The target was a heavy-metal-associated domain-containing protein from a Synergistaceae bacterium: MAQFVFSVPDMSCGHCKMRIAKALEEKGFTRFDISVEEKTVTVDAPDAGAVKAAIEDAGYDADLKA

The starting binder was a nanobody (VHH), numbered here sequentially rather than by an antibody scheme: QVQLVESGGGLVQPGGSLRLSCAASGFTLSDYYMSWVRQAPGEGFEWVSSILRSGYTVDGDSAKGRFTTSRDDAKNTLYLQMSNLQPEDTGVYYCATDVDPDLEDGSGSWGQGTQVTVSS

A model of the two together, with the target as the first chain:
């Protein structure tokens, strides 16, 4: 388990946040925080690639922050 | 028989608080995404907030910072704690299952609604 932070520049509102949150929960991620203001998604997960895939499946580009 | 019953609405002064309840029967709330949705007089529906199966909550822009959504799994009841209410919050508040925040699909289960009126 590690914490990953993604930049999600296309996330603009609560509707976007809900779509991303639903996608993360459906993939089994249980600990996350989503900030529309900062355009970030923070997830505790074993693998960053799986998190990125989940966010992109919700329809949003996600870039792992350095 | 799936049923959602909202309660707790009423008349309050601007700046006031209310707690709405949504009692569910025939299903377990924590198995679904649950939402609060409201409709002002003469307006369309507006998504207020949702709570995911895990308990993670997402607020719509109008609710941010003022409303808190919670769930009591033992009572199978959804709550909306509203604070600092203003006249523009006046409307009928519904709880619903599996509602998309865009409200493009109304196929979920909805309650009958509870009236909230904010007026001096």
């Amino acid at each position: 388990m590690a914490q990953f932070v993604f930049s999600v520049p296309d996330m603009s509102c609560g509707h976007c946040k809900m779509r991303i949150a639903k996608a993360l929960e459906e993939k089994g991620f249980t600990r996350f925080d989503i900030s529309v203001e900062e355009k970030t998604v923070t997830v505790d997960a074993p693998d960053a690639g799986a998190v990125k895939a989940a966010i992109e499946d919700a329809g949003y580009d996600a870039d792992l922050k350095a | 028989q799936v049923q959602l019953v909202e309660s707790g609405g009423g008349l309050v002064q601007p700046g006031g608080s209310l707690r709405l309840s949504c009692a569910a029967s025939g299903f377990t709330l924590s198995d679904y995404y649950m939402s609060w949705v409201r409709q002002a007089p003469g307006e369309g529906f507006e998504w207020v907030s949702s709570i995911l199966r895990s308990g993670y909550t997402v607020d719509g822009d109008s609710a941010k910072g003022r409303f808190t959504t919670s769930r009591d799994d033992a009572k199978n009841t959804l709550y909306l704690q509203m604070s600092n209410l203003q006249p523009e919050d006046t409307g009928v508040y519904y709880c619903a299952t599996d509602v998309d925040p865009d409200l493009e699909d109304g196929s979920g289960s909805w309650g009958q609604g509870t009236q909230v009126t904010v007026s001096s």

The site centered on a helical stretch of the target bearing G14, H15, K17, M18, R19, A21, K22 and E25, next to strand residues F32, D33 and I34. Every structure and change in binding described here was computed, and none was measured at the bench. Each mutant was compared with the parent sequence, meaning the best design up to that point. Swaps always refer to binder residues.

The first mutant combined V58→Y in CDR2 with P101→T in CDR3. V58 had rested against the target's K17 and M18, while P101 had touched H15 and M18 and hydrogen-bonded to H15 through its backbone. Next to the parent sequence, the mutant was predicted to bind far worse. It had no reliable pose, perhaps because tyrosine crowded the helix or threonine loosened a loop that proline had held in shape.

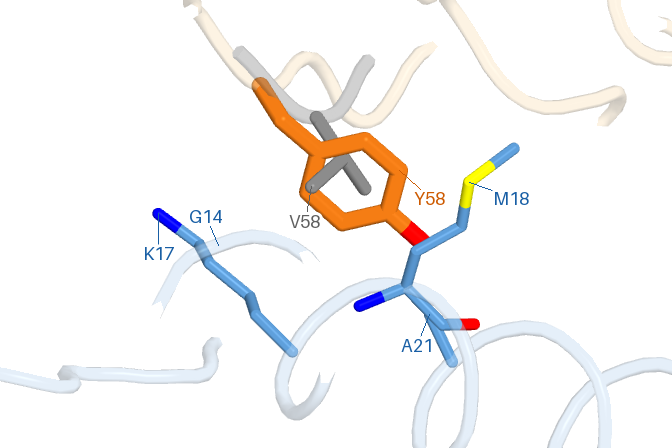
V58→Y near target G14, K17, M18 and A21, with the old side chain gray, the new one orange and the target's residues blue. Throughout, dashed lines are the polar contacts of just the one model drawn; some don't hold up in repeat predictions, and the text doesn't count them.

L52→K and P101→E replaced the proline and a CDR2 leucine that had lain across the target's M18, A21 and E25. As a result, predicted affinity fell sharply. No dependable complex emerged. Both swaps brought charge toward M18, where shedding water was probably costly.

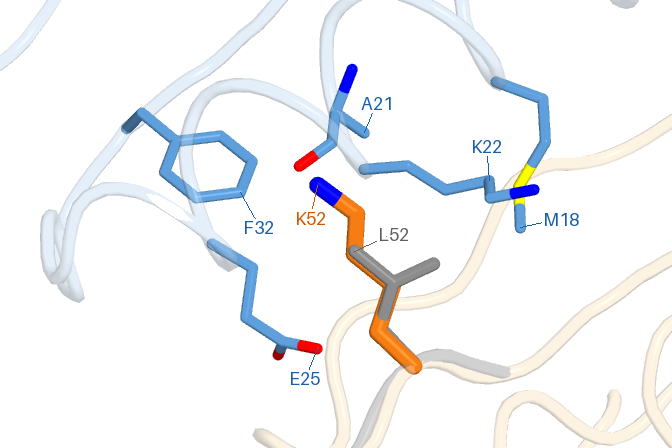
L52→K, overlaid on the parent's pose, near target M18, A21 and E25.

L52→G was paired with S54→T, at a CDR2 serine that had hydrogen-bonded to the target's E25. The pair likely made the nanobody a looser binder, by prediction. Its placement was uncertain. Glycine would have left the surface over M18 and A21 uncovered, though the branched threonine may also have fitted poorly.

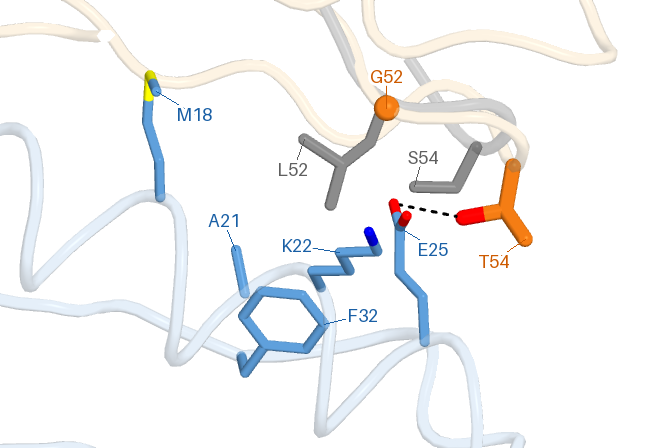
L52→G and S54→T near target M18, A21 and E25.

The next mutant carried L52→M, R53→K and D100→G. Besides the leucine, these replaced a CDR2 arginine with a salt bridge and backbone hydrogen bond to the target's E25, and a CDR3 aspartate that had only grazed R19. The combination was of interest because it improved predicted binding, and it became the parent sequence. M52 covered the same residues as leucine, K53 kept the backbone bond and leaned on E25 without the salt bridge, and G100 made no lasting contact. Elsewhere, S54 lost its bonds to E25, Y56 exchanged contact with target A21 for D33, and framework D61 bonded to the backbone of target G14. Flexible methionine may have let the binder settle differently, but no swap could be credited alone.

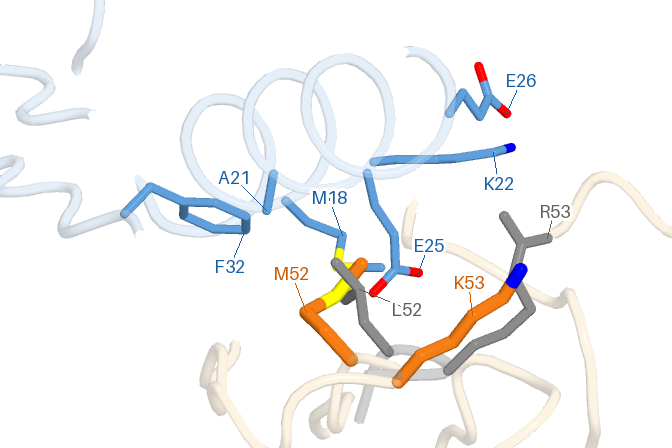
L52→M and R53→K near target M18, A21, K22 and E25.

Y33→F removed the hydroxyl from a CDR1 ring lying against the target's M18 and K22, and G106→E changed a CDR3 residue with no stable target contact. This mutant was predicted to bind better, and both swaps were carried forward. F33 kept the same neighbors, and E106 stayed off the target. A less polar ring may have suited the methionine and the lysine's hydrocarbon stem, although the contacts offered no clear explanation.

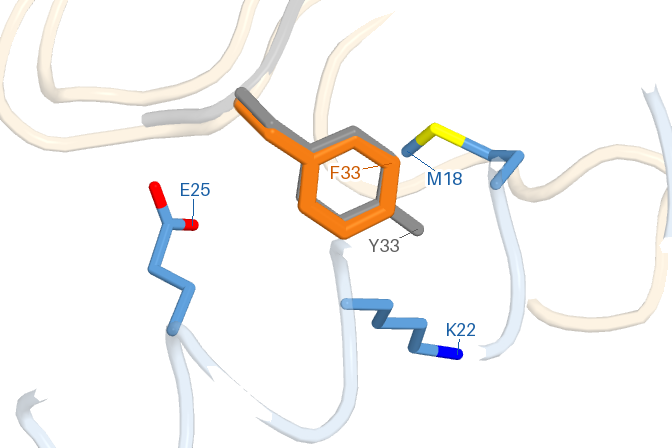
Y33→F near target M18, K22 and E25.

S50→R enlarged a CDR2 serine that had touched the target's M18, while D102→E lengthened a CDR3 aspartate that had formed a salt bridge with R19. Against the parent sequence, predicted binding was much weaker. The mutant could not be placed with confidence. Since glutamate preserved the charge, a lack of room for arginine seemed the likelier cause, though salt bridges also depend on reach.

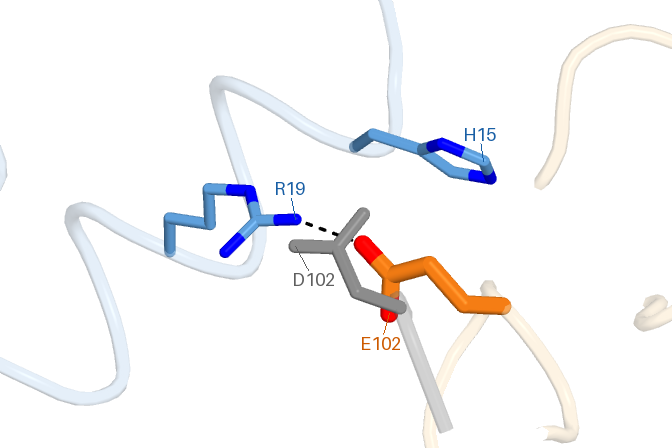
D102→E near target H15 and R19.

F33→Y and M52→L restored the starting residues at a position touching the target's M18 and K22 and another touching M18, A21 and E25. With these reversions, computed affinity decreased, so the parent sequence stood. Y33 hydrogen-bonded to K22, L52 also reached target F32, S54 regained its bonds to E25 and Y56 returned to A21. Framework K64, however, lost its salt bridge with target E37. The comparison supported F33, M52 or both, and showed that added hydrogen bonds need not improve a prediction.

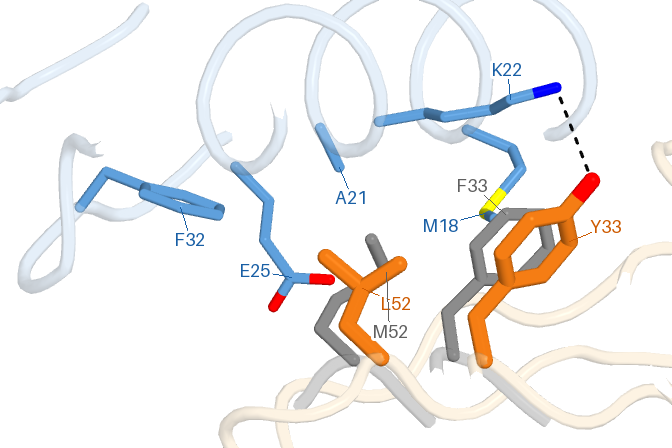
M52→L and F33→Y near target M18, K22, E25 and F32.

V58→W and P101→L enlarged the valine beside the target's K17 and M18 and the proline beside H15 and M18. The expected result was a much looser binder. No trustworthy pose was found. Both new side chains were hydrophobic, which suggested that these positions also required the right shape.

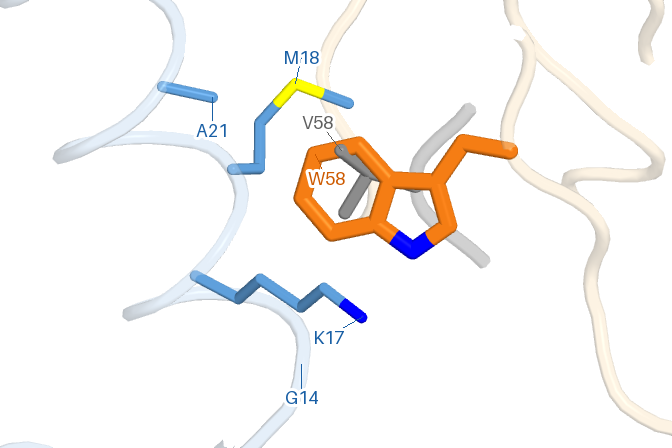
V58→W near target G14, K17, M18 and A21.

T57→R and D59→M altered CDR2 residues at the margin, where T57 had made no consistent contact and D59 had only brushed the target's G14. The pair merited attention because it strengthened predicted binding, and it joined the parent sequence. R57 just reached K17 and M59 still only brushed G14, but neighboring Y56 gained a hydrogen bond to target D33. The benefit may have been indirect, through the conformation or charge of the loop.

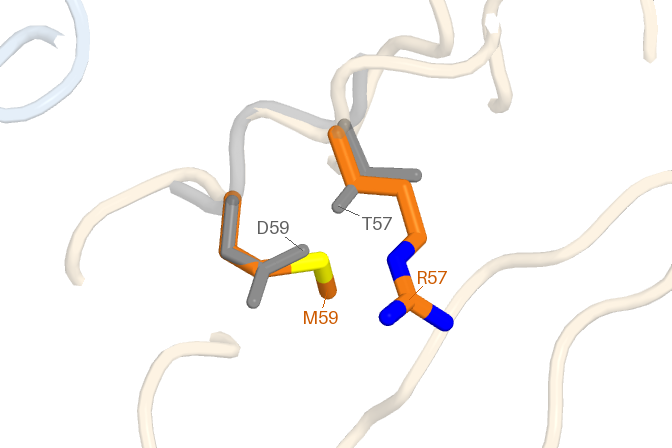
D59→M and T57→R, with no target residue close enough to be drawn.

M52→H and P101→L changed residues on either side of the target's M18, the first also touching A21 and E25 and the second H15. The mutant was predicted to bind far more weakly, and had no convincing pose. A stiff, polar histidine may have been a poor substitute for methionine, but L101 had already appeared in a weak mutant and could have sufficed.

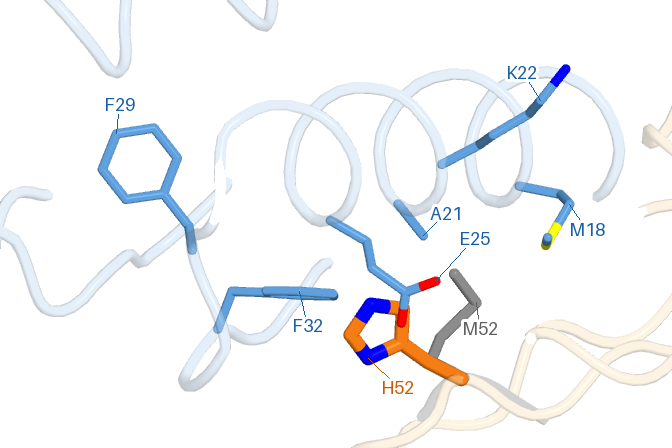
M52→H, overlaid on the parent's pose, near target M18, A21, E25 and F32.

S54→P replaced a serine by then only skimming the target's E25 and T30, and D102→L replaced the salt-bridge partner of R19. Beside the parent sequence, this mutant fared far worse in predicted binding. Its pose was unresolved. Leucine could not pair with arginine's charge, and proline may have distorted the CDR2 backbone.

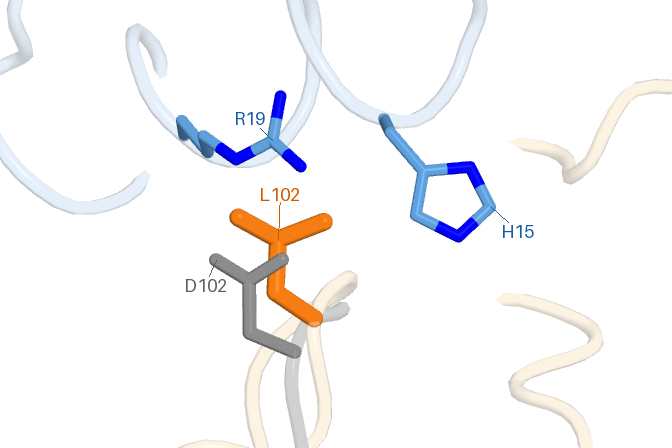
D102→L, overlaid on the parent's pose, near target H15 and R19.

S50→Y and S54→R put large side chains in place of the serine against the target's M18 and the serine near E25 and T30. Modelled affinity consequently dropped steeply, with no reliable complex. Arginine might in principle have paired with E25, but tyrosine probably overfilled the space next to M18.

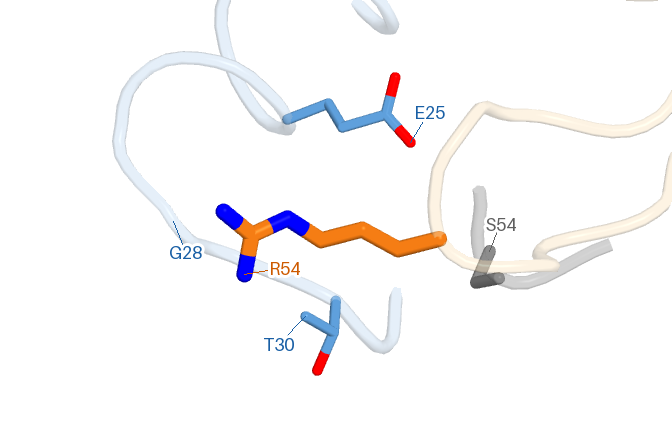
S54→R near target E25, G28 and T30.

F33→S, K53→T and Y56→F came together. F33 had covered the target's M18 and K22, and K53 had engaged E25. In CDR2, Y56 had lain against K17, F32 and D33, hydrogen-bonding to D33 and the backbone of I34. These swaps were expected to loosen binding greatly. The mutant found no settled position, plausibly because it gave up an aromatic ring, a long side chain and a bonding hydroxyl at once.

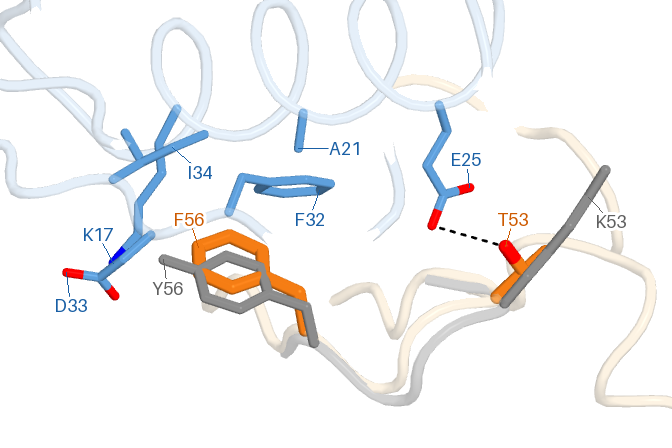
Y56→F and K53→T near target K17, E25, F32, D33 and I34.

M52→G, V58→F and D102→Y changed residues that had met the target's M18, A21 and E25, its K17 and M18, and its R19, respectively. The set was instructive because it severely impaired predicted binding. No pose was dependable. A gap at 52, crowding at 58 and the missing charge at 102 were all possible causes.

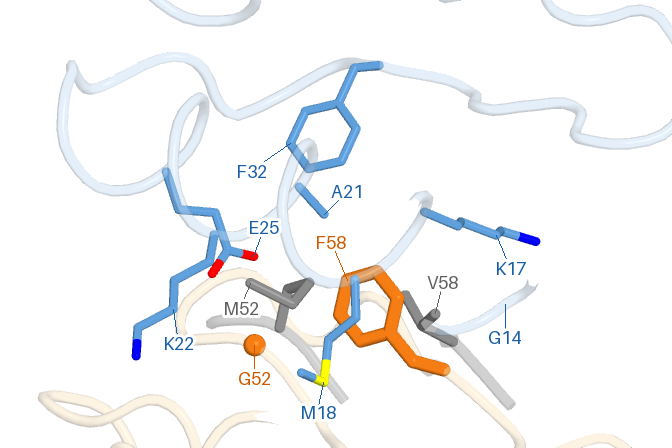
V58→F and M52→G near target K17, M18, A21 and E25.

V58→A shrank the side chain against the target's K17 and M18, and P101→V removed the ring against H15 and M18. The mutant bound far worse in the prediction, without a credible pose. Neither swap added much bulk, so lost contact at 58 or lost rigidity at 101 seemed more likely than crowding.

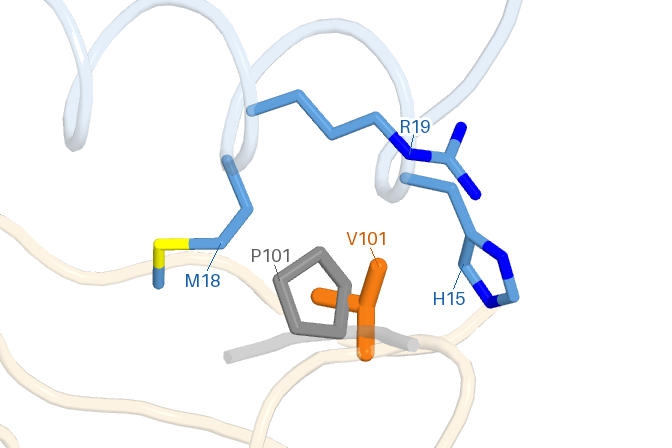
P101→V near target H15, M18 and R19.

S54→N changed the serine at the edge of the target's E25 and T30, while P101→R again replaced the proline on H15 and M18. Relative to the parent sequence, computed binding was much poorer, and the placement was unreliable. Arginine may have been repelled by target R19, but the varied replacements at 101 pointed more simply to a need for proline's shape.

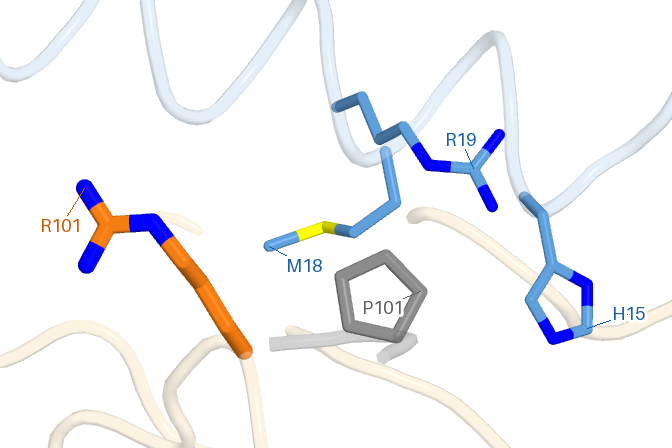
P101→R, overlaid on the parent's pose, near target H15, M18 and R19.

S50→I replaced the serine touching the target's M18, and R57→P an arginine that had just reached K17. Predicted affinity declined greatly as a result. No pose could be trusted. Even a hydrophobic side chain may have been too large at 50, or proline may have disturbed the backbone between Y56 and V58.

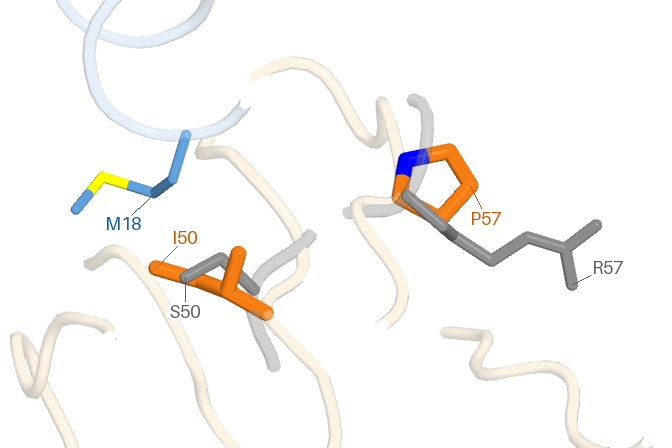
S50→I and R57→P near target M18.

K53→G removed the side chain lying on the target's E25, and Y56→W replaced the tyrosine spanning K17, F32, D33 and I34. By prediction, the pair made a far looser binder, with no well-defined complex. Glycine may have slackened the loop, and tryptophan probably could not reproduce the tyrosine's hydrogen bonds.

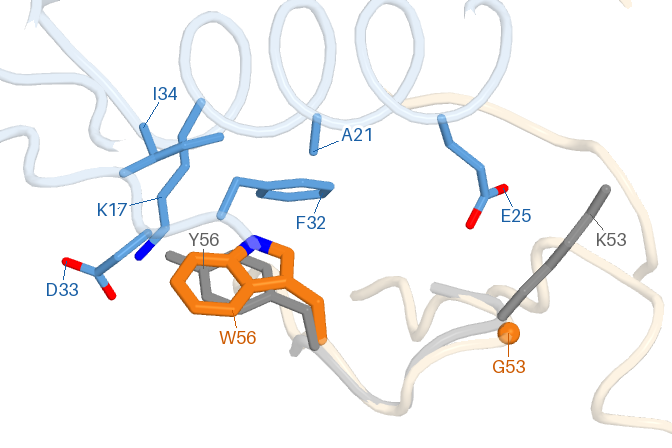
Y56→W and K53→G, overlaid on the parent's pose, near target K17, E25, D33 and I34.

Y56→E replaced that same tyrosine, bonded to the target's D33 and I34, and D102→F replaced the aspartate paired with R19. The combination was notable for badly weakening predicted binding. It gave no reliable pose. Glutamate would have set a negative charge beside D33, while phenylalanine could not have kept the salt bridge.

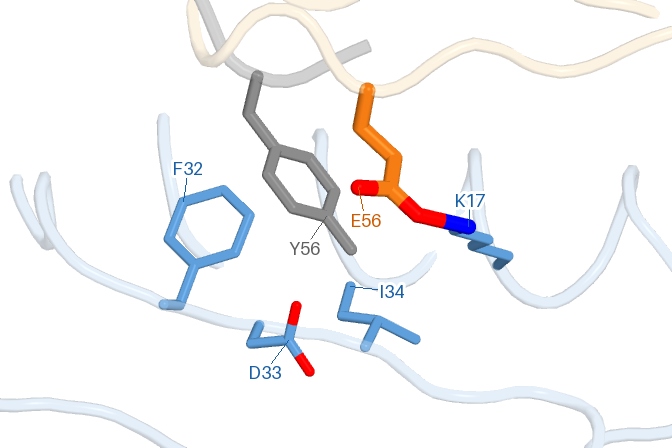
Y56→E near target K17, F32, D33 and I34.

The best design overall carried Y33→F, L52→M, R53→K, T57→R, D59→M, D100→G and G106→E. It had a confidently modelled interface and was predicted to bind far better than the starting nanobody: QVQLVESGGGLVQPGGSLRLSCAASGFTLSDYFMSWVRQAPGEGFEWVSSIMKSGYRVMGDSAKGRFTTSRDDAKNTLYLQMSNLQPEDTGVYYCATDVGPDLEDESGSWGQGTQVTVSS

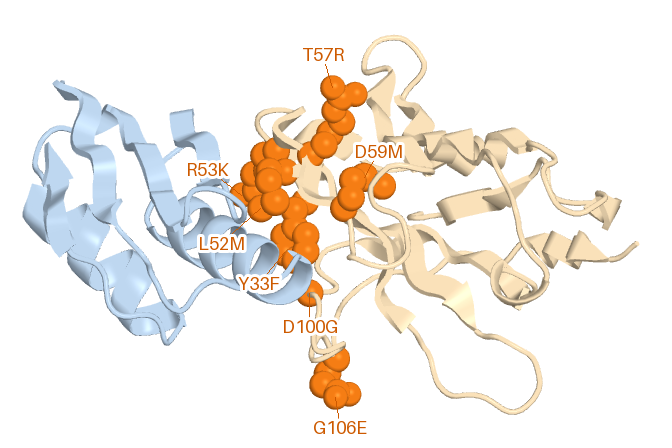
The final complex, with the target pale blue, the binder pale orange and the side chains that differ from the start as orange spheres.

The predictions favored a close-fitting, largely nonpolar cradle around the target's M18, built from the binder's F33, W47, S50, M52, V58 and P101. They favored an aromatic ring at 33, a small residue at 50, a flexible hydrophobic chain at 52, valine's modest bulk at 58 and proline at 101. Beside this cradle, Y56 offered both a ring and a hydroxyl to the target's strand, K53 met E25, and D61 bonded to the backbone of G14. Salt bridges at the rim joined binder D102, E104 and K64 to target R19, K22 and E37, respectively.

The predicted gains came with conservative swaps in the interface and bolder ones at its margin. The predictions disfavored added bulk or charge around M18, glycine at 52, and mutants that replaced S54, Y56, P101 or D102. Because every mutant carried more than one swap, these preferences remained inferences from combinations, and were best supported where chemically varied replacements had fared alike, as at 58 and 101.